Substitutions in a nanobody designed against bacterial glutaredoxin

The target was a bacterial glutaredoxin: MPQVKVYTTAYCPYCVRAKSLLTNKGVPFDEINLEGKHQELLDLKEKTGMRTVPQIFVGDHFVGGFQELSAINQSGELDRLLNQD

Starting nanobody, numbered sequentially along the chain: QVQLQESGGGLVQAGGSLRLSCAASEHSFSRYNLGWFRQAPGKEREFVAAIDGIDGITYYADSVKGRFTISRDNAKRTQYLQMSSLKPEDTAVYYCAAHEDTYDFSLLDEWDYWGQGTQVTVSS

Backbone model:
Amino acid sequence: MPQVKVYTTAYCPYCVRAKSLLTNKGVPFDEINLEGKHQELLDLKEKTGMRTVPQIFVGDHFVGGFQELSAINQSGELDRLLNQD
Amino acid sequence: QVQLQESGGGLVQAGGSLRLSCAASEHSFSRYNLGWFRQAPGKEREFVAAIDGIDGITYYADSVKGRFTISRDNAKRTQYLQMSSLKPEDTAVYYCAAHEDTYDFSLLDEWDYWGQGTQVTVSS
Repeated sequence: MPQVKVYTTAYCPYCVRAKSLLTNKGVPFDEINLEGKHQELLDLKEKTGMRTVPQIFVGDHFVGGFQELSAINQSGELDRLLNQD
Repeated sequence: QVQLQESGGGLVQAGGSLRLSCAASEHSFSRYNLGWFRQAPGKEREFVAAIDGIDGITYYADSVKGRFTISRDNAKRTQYLQMSSLKPEDTAVYYCAAHEDTYDFSLLDEWDYWGQGTQVTVSS
């Protein structure tokens, strides 16, 4: 099972929703909280092209934010990504 | 179109408690994210607490965690900030706020609707 990473900040409701989705699905993940880490957050946003959090990765695959995570969970694509090594 | 009105401010001794209320207009209160901010003289308005409109999860600034509690009563279209163990540094004008879709509760520009403010003064 690939490593799942969720980049978050402290007061982010969609970050909580993304973590809840993964927890309810039984998917282990690493949370990387970037609150107060302005340069790291800017670097992440430049790398992915996404200006908001959460930012979610399955292995090296960039999923996006909560809306993208929810969509691929419903379609079955998330299960496919999680079964890759 | 959401109108917000704060009440319950006043003078309280350090260590005391105070409950602020924020009444909203009749529209769609139950699905709004609700929040409190405060502004001390000569300082920028800062985040205090928020409650998510969808899942009811609460968020607090580090400076108030364990002392303040945000809650809501949808039937009365009112949100509350229960403040306990008050300190002189809590002295400020407190503003309630509302918005439907917020990505970061701590950012002022994420909130469209604001009350006029209520003064809280904590004496030593």

All structures and outcomes described here were computed predictions, and none was checked by experiment.

1. The first variant changed Y to F at position 59, in the nanobody's CDR2, and predicted binding was essentially unchanged. Y59 had rested against target Y11 and V16, and F59 kept both while also reaching target C12 and P13. Elsewhere, binder I54 met target R17 and binder I57 met target V16, but binder F105 lost its packing with target Y11, and binder D104 came near the similarly charged target E35. These shifts may have offset one another, and the hydroxyl appeared dispensable. The starting sequence remained the working design.

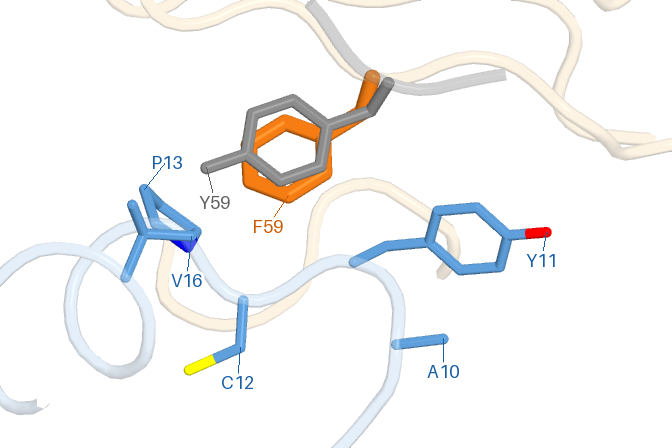
Y to F at position 59, with the old side chain in gray, the new one in orange, and target A10, Y11, C12, P13 and V16 in blue. Only one of the repeated predictions is pictured each time, with dashes for its possible hydrogen bonds; some don't hold up in repeat predictions, and the text doesn't count them.

2. Two CDR3 substitutions, T to I at position 102 and S to R at position 106, were together computed to be favorable. Binder residue 102 only grazed target P13 and Y14 in either form. Binder S106 had lain against target Y11, and R106 preserved that contact while adding a hydrogen bond to the backbone of target A10 and a salt bridge with target E35. Binder I54 also settled against target R17, and framework Y60 gained a backbone hydrogen bond to target Y11. A long, positive side chain plausibly suited these target loops, although the gain could not be assigned to either substitution alone. Both entered the working design.

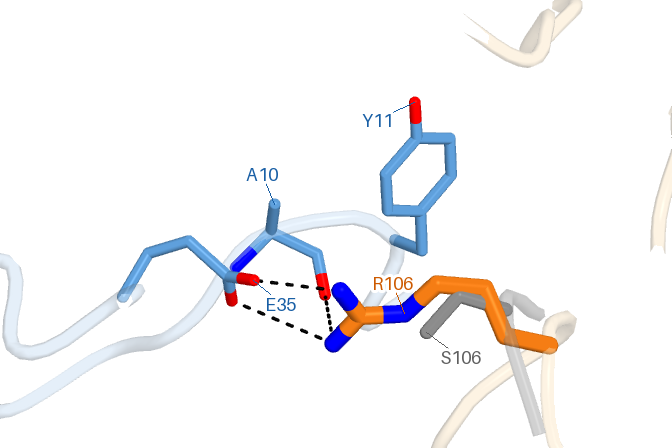
S to R at position 106, with target A10, Y11 and E35.

3. Y to T at position 59 in CDR2, combined with R to L at position 106 in CDR3, was predicted to be severely damaging. The variant could not be placed reliably on the target, so its contacts were unknown. Both original side chains had touched target Y11. Threonine offered much less surface than tyrosine, and leucine could not reproduce arginine's polar bonds to target A10 and E35, so either change might have been responsible. Neither was kept.

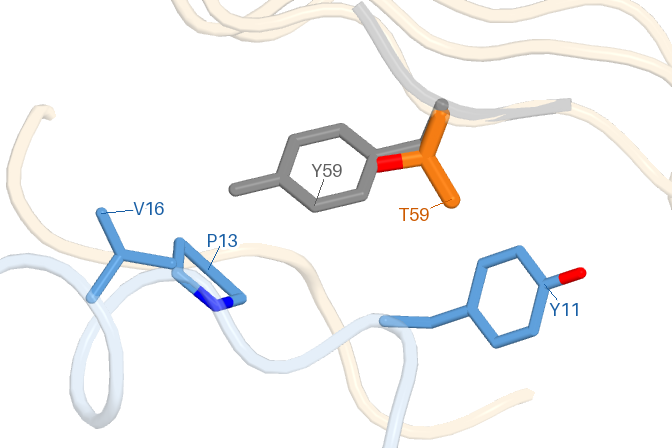
Y to T at position 59, overlaid on the working design's pose, with target Y11, P13 and V16.

4. Changing Y to A at position 103, in CDR3, was predicted to destabilize the complex greatly. The tyrosine had spanned target Y14, in a helix, and target T52, in a loop. Alanine made only glancing contact with the target stretch from Y11 to Y14. The likely explanation was that a methyl group could not fill the space the ring had occupied. The working design retained Y103.

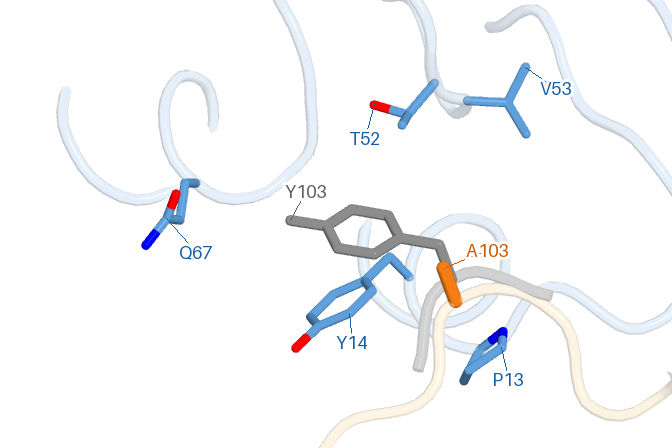
Y to A at position 103, with target P13, Y14, T52, V53 and Q67.

5. With I to F at position 54, in CDR2, the nanobody was predicted to bind more tightly. Both side chains leaned on target R17, so no new partner accounted for the gain. An aromatic face can interact favorably with arginine's flat, positive guanidinium group, which may have made the same contact more valuable. F54 was carried forward.

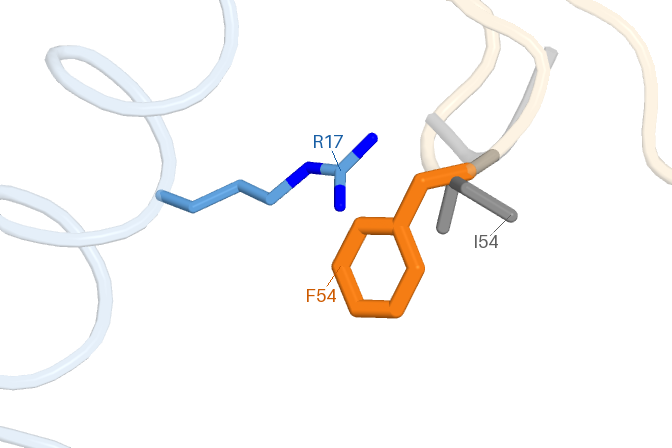
I to F at position 54, with target R17.

6. The next variant paired D to G at position 104 with F to E at position 105, both in CDR3, and predicted binding was sharply reduced. No dependable bound arrangement emerged. Binder D104 had only skimmed target A10, Y11 and P13, whereas binder F105 had covered target Y11 and P13 and formed a backbone-to-backbone hydrogen bond with that tyrosine. Glutamate may have suited those rings poorly, and glycine may have loosened the loop, but the two effects were not separated. The pair was discarded.

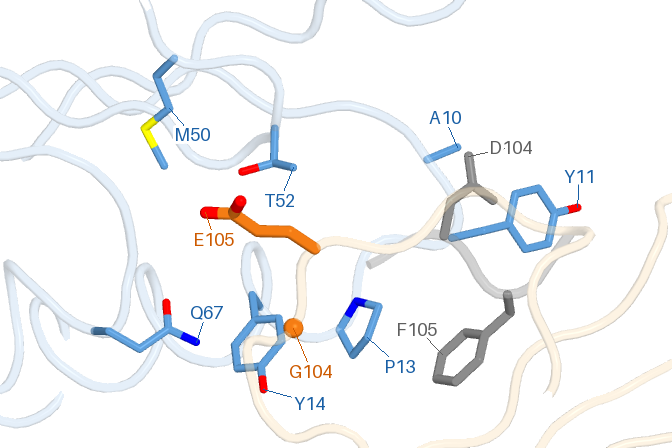
D to G at position 104 and F to E at position 105, overlaid on the working design's pose, with target A10, Y11, P13, Y14, M50, T52 and Q67.

7. Y to G at position 59 in CDR2, together with Y to S at position 103 in CDR3, was computed to be highly unfavorable. The variant lacked the rings that had met target Y11 on one hand and target Y14 and T52 on the other, and its position on the target was uncertain. This agreed with the alanine result at position 103, though it did not reveal how much the glycine contributed. Both tyrosines stayed.

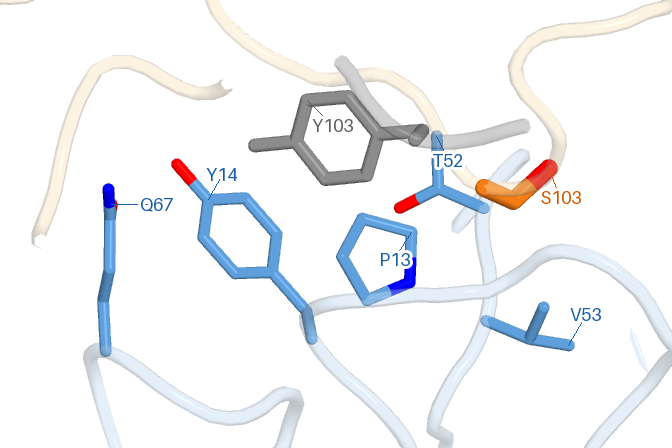
Y to S at position 103, with target P13, Y14, T52, V53 and Q67.

8. A variant carrying R to N at position 106, in CDR3, was predicted to bind far more weakly. It yielded no trustworthy model of the complex. Asparagine could form hydrogen bonds, but it had no charge to pair with target E35 and was probably too short to reach the target A10 backbone while lying along target Y11. This single substitution suggested that polarity alone could not replace arginine, and R106 was retained.

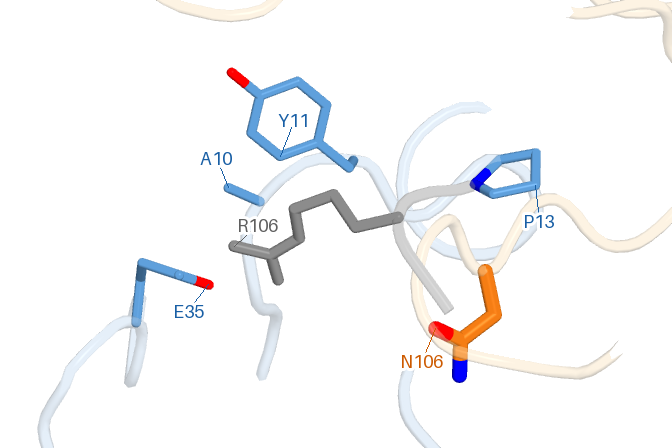
R to N at position 106, overlaid on the working design's pose, with target A10, Y11, P13 and E35.

9. I to M at position 102, in CDR3, was predicted to be very damaging. Binder I102 had only brushed target P13 and Y14, yet the methionine variant had no well-defined placement. The contacts did not explain this. Branched isoleucine might have supported the shape of CDR3 better than flexible methionine, but that remained conjecture. The working design kept I102.

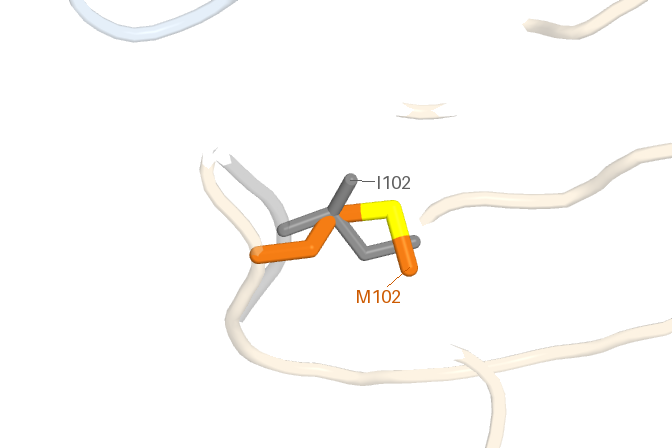
I to M at position 102, with no target residue near enough to be drawn.

10. After a substitution of Y to H at position 59, in CDR2, predicted binding was greatly reduced. Tyrosine had sat against target Y11, whereas histidine made only marginal contact with target Y11 and V16. Binder D101 also lost its packing with target Y14. Since phenylalanine had been tolerated in the starting design, aromaticity alone seemed insufficient, and histidine's ring was probably too small or too polar. The substitution was dropped.

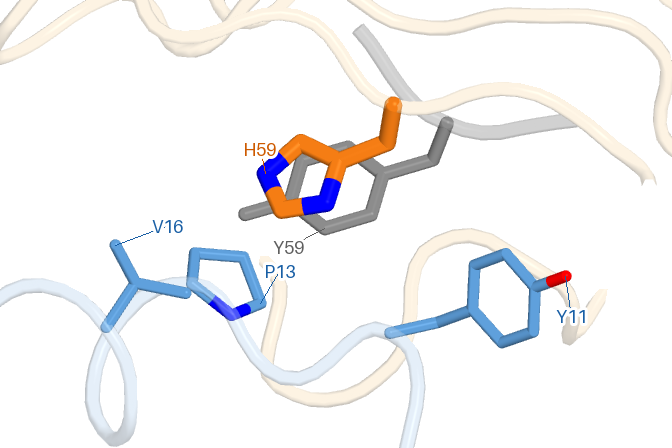
Y to H at position 59, with target Y11, P13 and V16.

11. At the same CDR2 site, Y to V at position 59 was computed to be strongly unfavorable. The modelled complex was too uncertain for new contacts to be assigned. Valine was hydrophobic but short and branched, and it presumably could not meet target Y11 as a broad ring did. Taken with the other variants here, this pointed to a preference for a six-membered aromatic ring. Y59 again stayed.

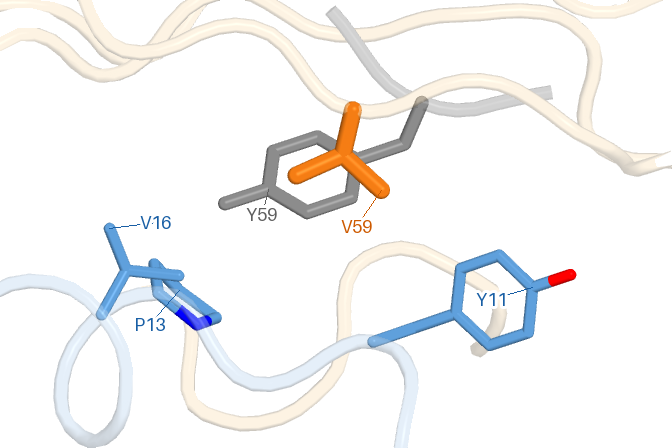
Y to V at position 59, with target Y11, P13 and V16.

12. N to D at position 33 in CDR1, along with F to I at position 54 in CDR2, was predicted to destabilize the complex severely. Binder N33 had made no consistent target contact, and D33 only just reached target R17 despite their opposite charges. Binder I54 still rested on that arginine, but without an aromatic face. Reversing the earlier gain at position 54 probably explained part of the loss. Its size hinted at a further cost from the aspartate, which was never tried alone. Neither substitution was adopted.

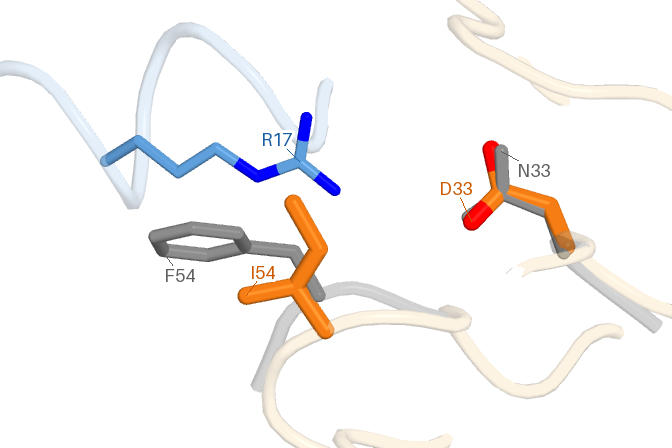
N to D at position 33 and F to I at position 54, with target R17.

13. Two CDR3 substitutions, I to F at position 102 and F to P at position 105, gave a variant predicted to bind much more weakly. No credible binding geometry was obtained. Proline removed the aromatic side chain that had covered target Y11 and P13, and its constrained backbone, lacking an amide hydrogen, might have disrupted the backbone hydrogen bond to target Y11. Extra bulk at position 102, previously in light contact with target P13 and Y14, could also have contributed. The working design stood as it was.

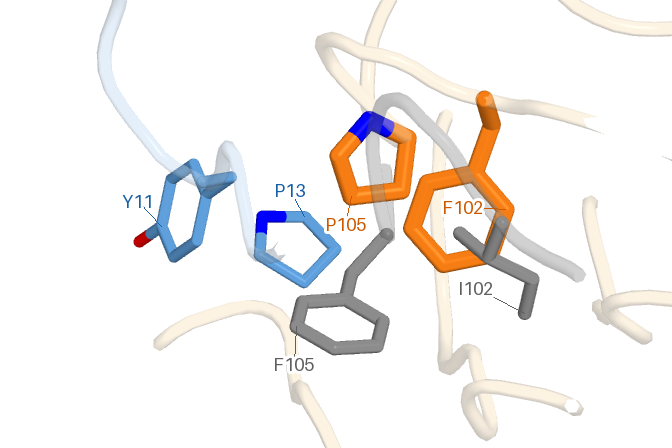
I to F at position 102 and F to P at position 105, with target Y11 and P13.

14. D to R at position 55, in CDR2, was computed to be unfavorable. The aspartate had hardly reached target V16, while arginine formed a hydrogen bond to target S20. Binder F54 also gained contact with target S20, and binder I102 with target P13, but the salt bridge between binder D52 and target R17 disappeared. That loss apparently outweighed the additions, and making CDR2 more positive near a target arginine may have been costly too. D55 was kept.

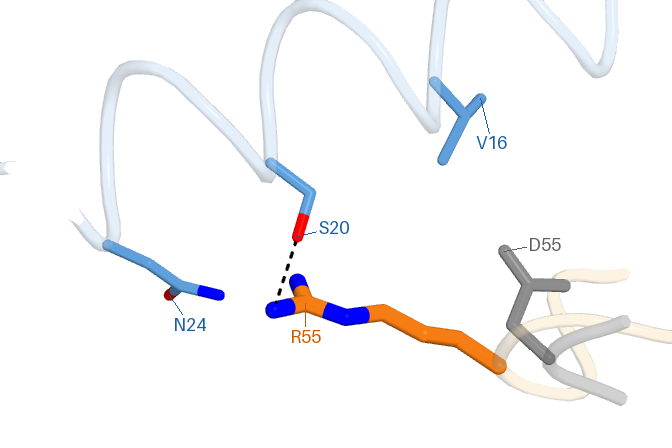
D to R at position 55, with target V16, S20 and N24.

15. I to R at position 57 in CDR2, combined with D to V at position 101 in CDR3, was predicted to be advantageous. Binder I57 had only grazed target V16, whereas R57 lay against it, presumably through the hydrocarbon part of its side chain. Binder D101 had both contacted and hydrogen-bonded to target Y14, and V101 scarcely reached that ring. Better coverage of target V16, or relief from partly burying a carboxylate, could have compensated, but neither substitution was isolated. Both joined the working design.

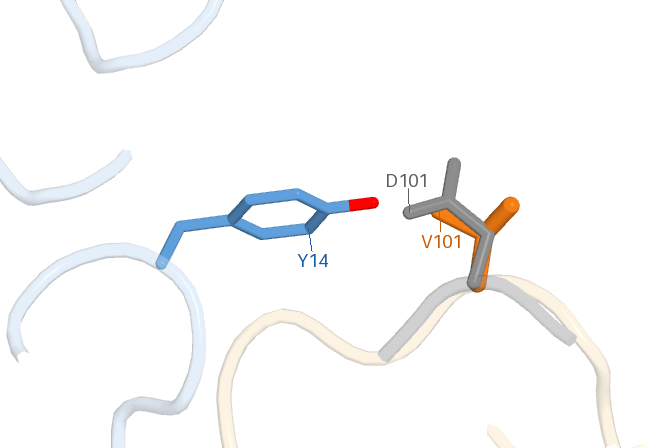
D to V at position 101, with target Y14.

16. With D to W at position 104, in CDR3, predicted binding was drastically reduced. The aspartate had made only faint contact with target A10 and Y11, and the tryptophan variant could not be positioned with any certainty. So slight a contact did not explain the loss. The bulky indole may have crowded the interface, or the aspartate may have helped shape the loop between binder Y103 and F105. D104 remained.

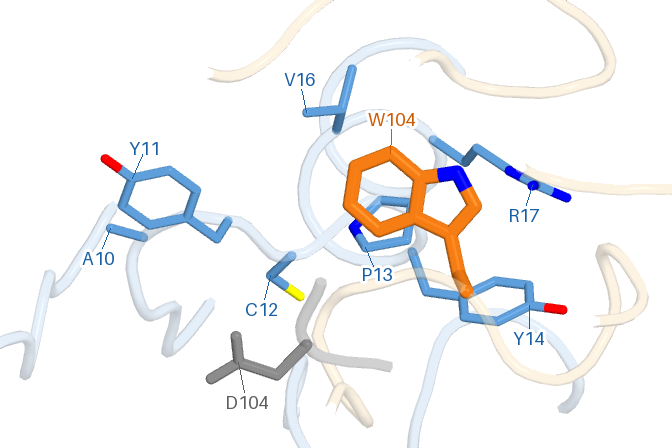
D to W at position 104, overlaid on the working design's pose, with target A10, Y11, C12, P13, Y14, V16 and R17.

The best design overall was variant 15, which was predicted to bind far more tightly than the starting nanobody and had a confidently modelled interface. It carried I to F at position 54, I to R at position 57, D to V at position 101, T to I at position 102 and S to R at position 106.

Final sequence: QVQLQESGGGLVQAGGSLRLSCAASEHSFSRYNLGWFRQAPGKEREFVAAIDGFDGRTYYADSVKGRFTISRDNAKRTQYLQMSSLKPEDTAVYYCAAHEVIYDFRLLDEWDYWGQGTQVTVSS

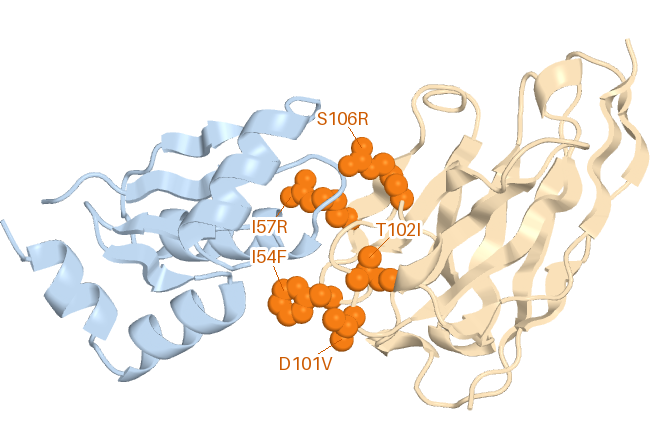
The whole final complex, with the target in pale blue, the nanobody in pale orange and the side chains that differ from the start as orange spheres.

The predictions favored a binder that surrounded target Y11, using the side chains of F47, Y59, F105 and R106 and backbone hydrogen bonds from Y60 and F105. They favored tyrosine or phenylalanine at binder position 59, a large ring at 103 to span target Y14 and T52, and a long, positive side chain at 106 to reach target A10 and E35. Phenylalanine at 105 appeared well matched to target Y11 and P13, although it was only ever replaced alongside another residue. On the target's helix, R17 was best served by an acidic residue at binder position 52 and an aromatic one at 54. Binder R57, against target V16, was favored in combination with V101.

The predictions argued against smaller side chains at binder positions 59, 103 and 106, and against gaining contacts at position 55 at the expense of the salt bridge to target R17. They also disfavored methionine at 102 and tryptophan at 104, so light contact with this target did not mean that a CDR3 position was free to vary.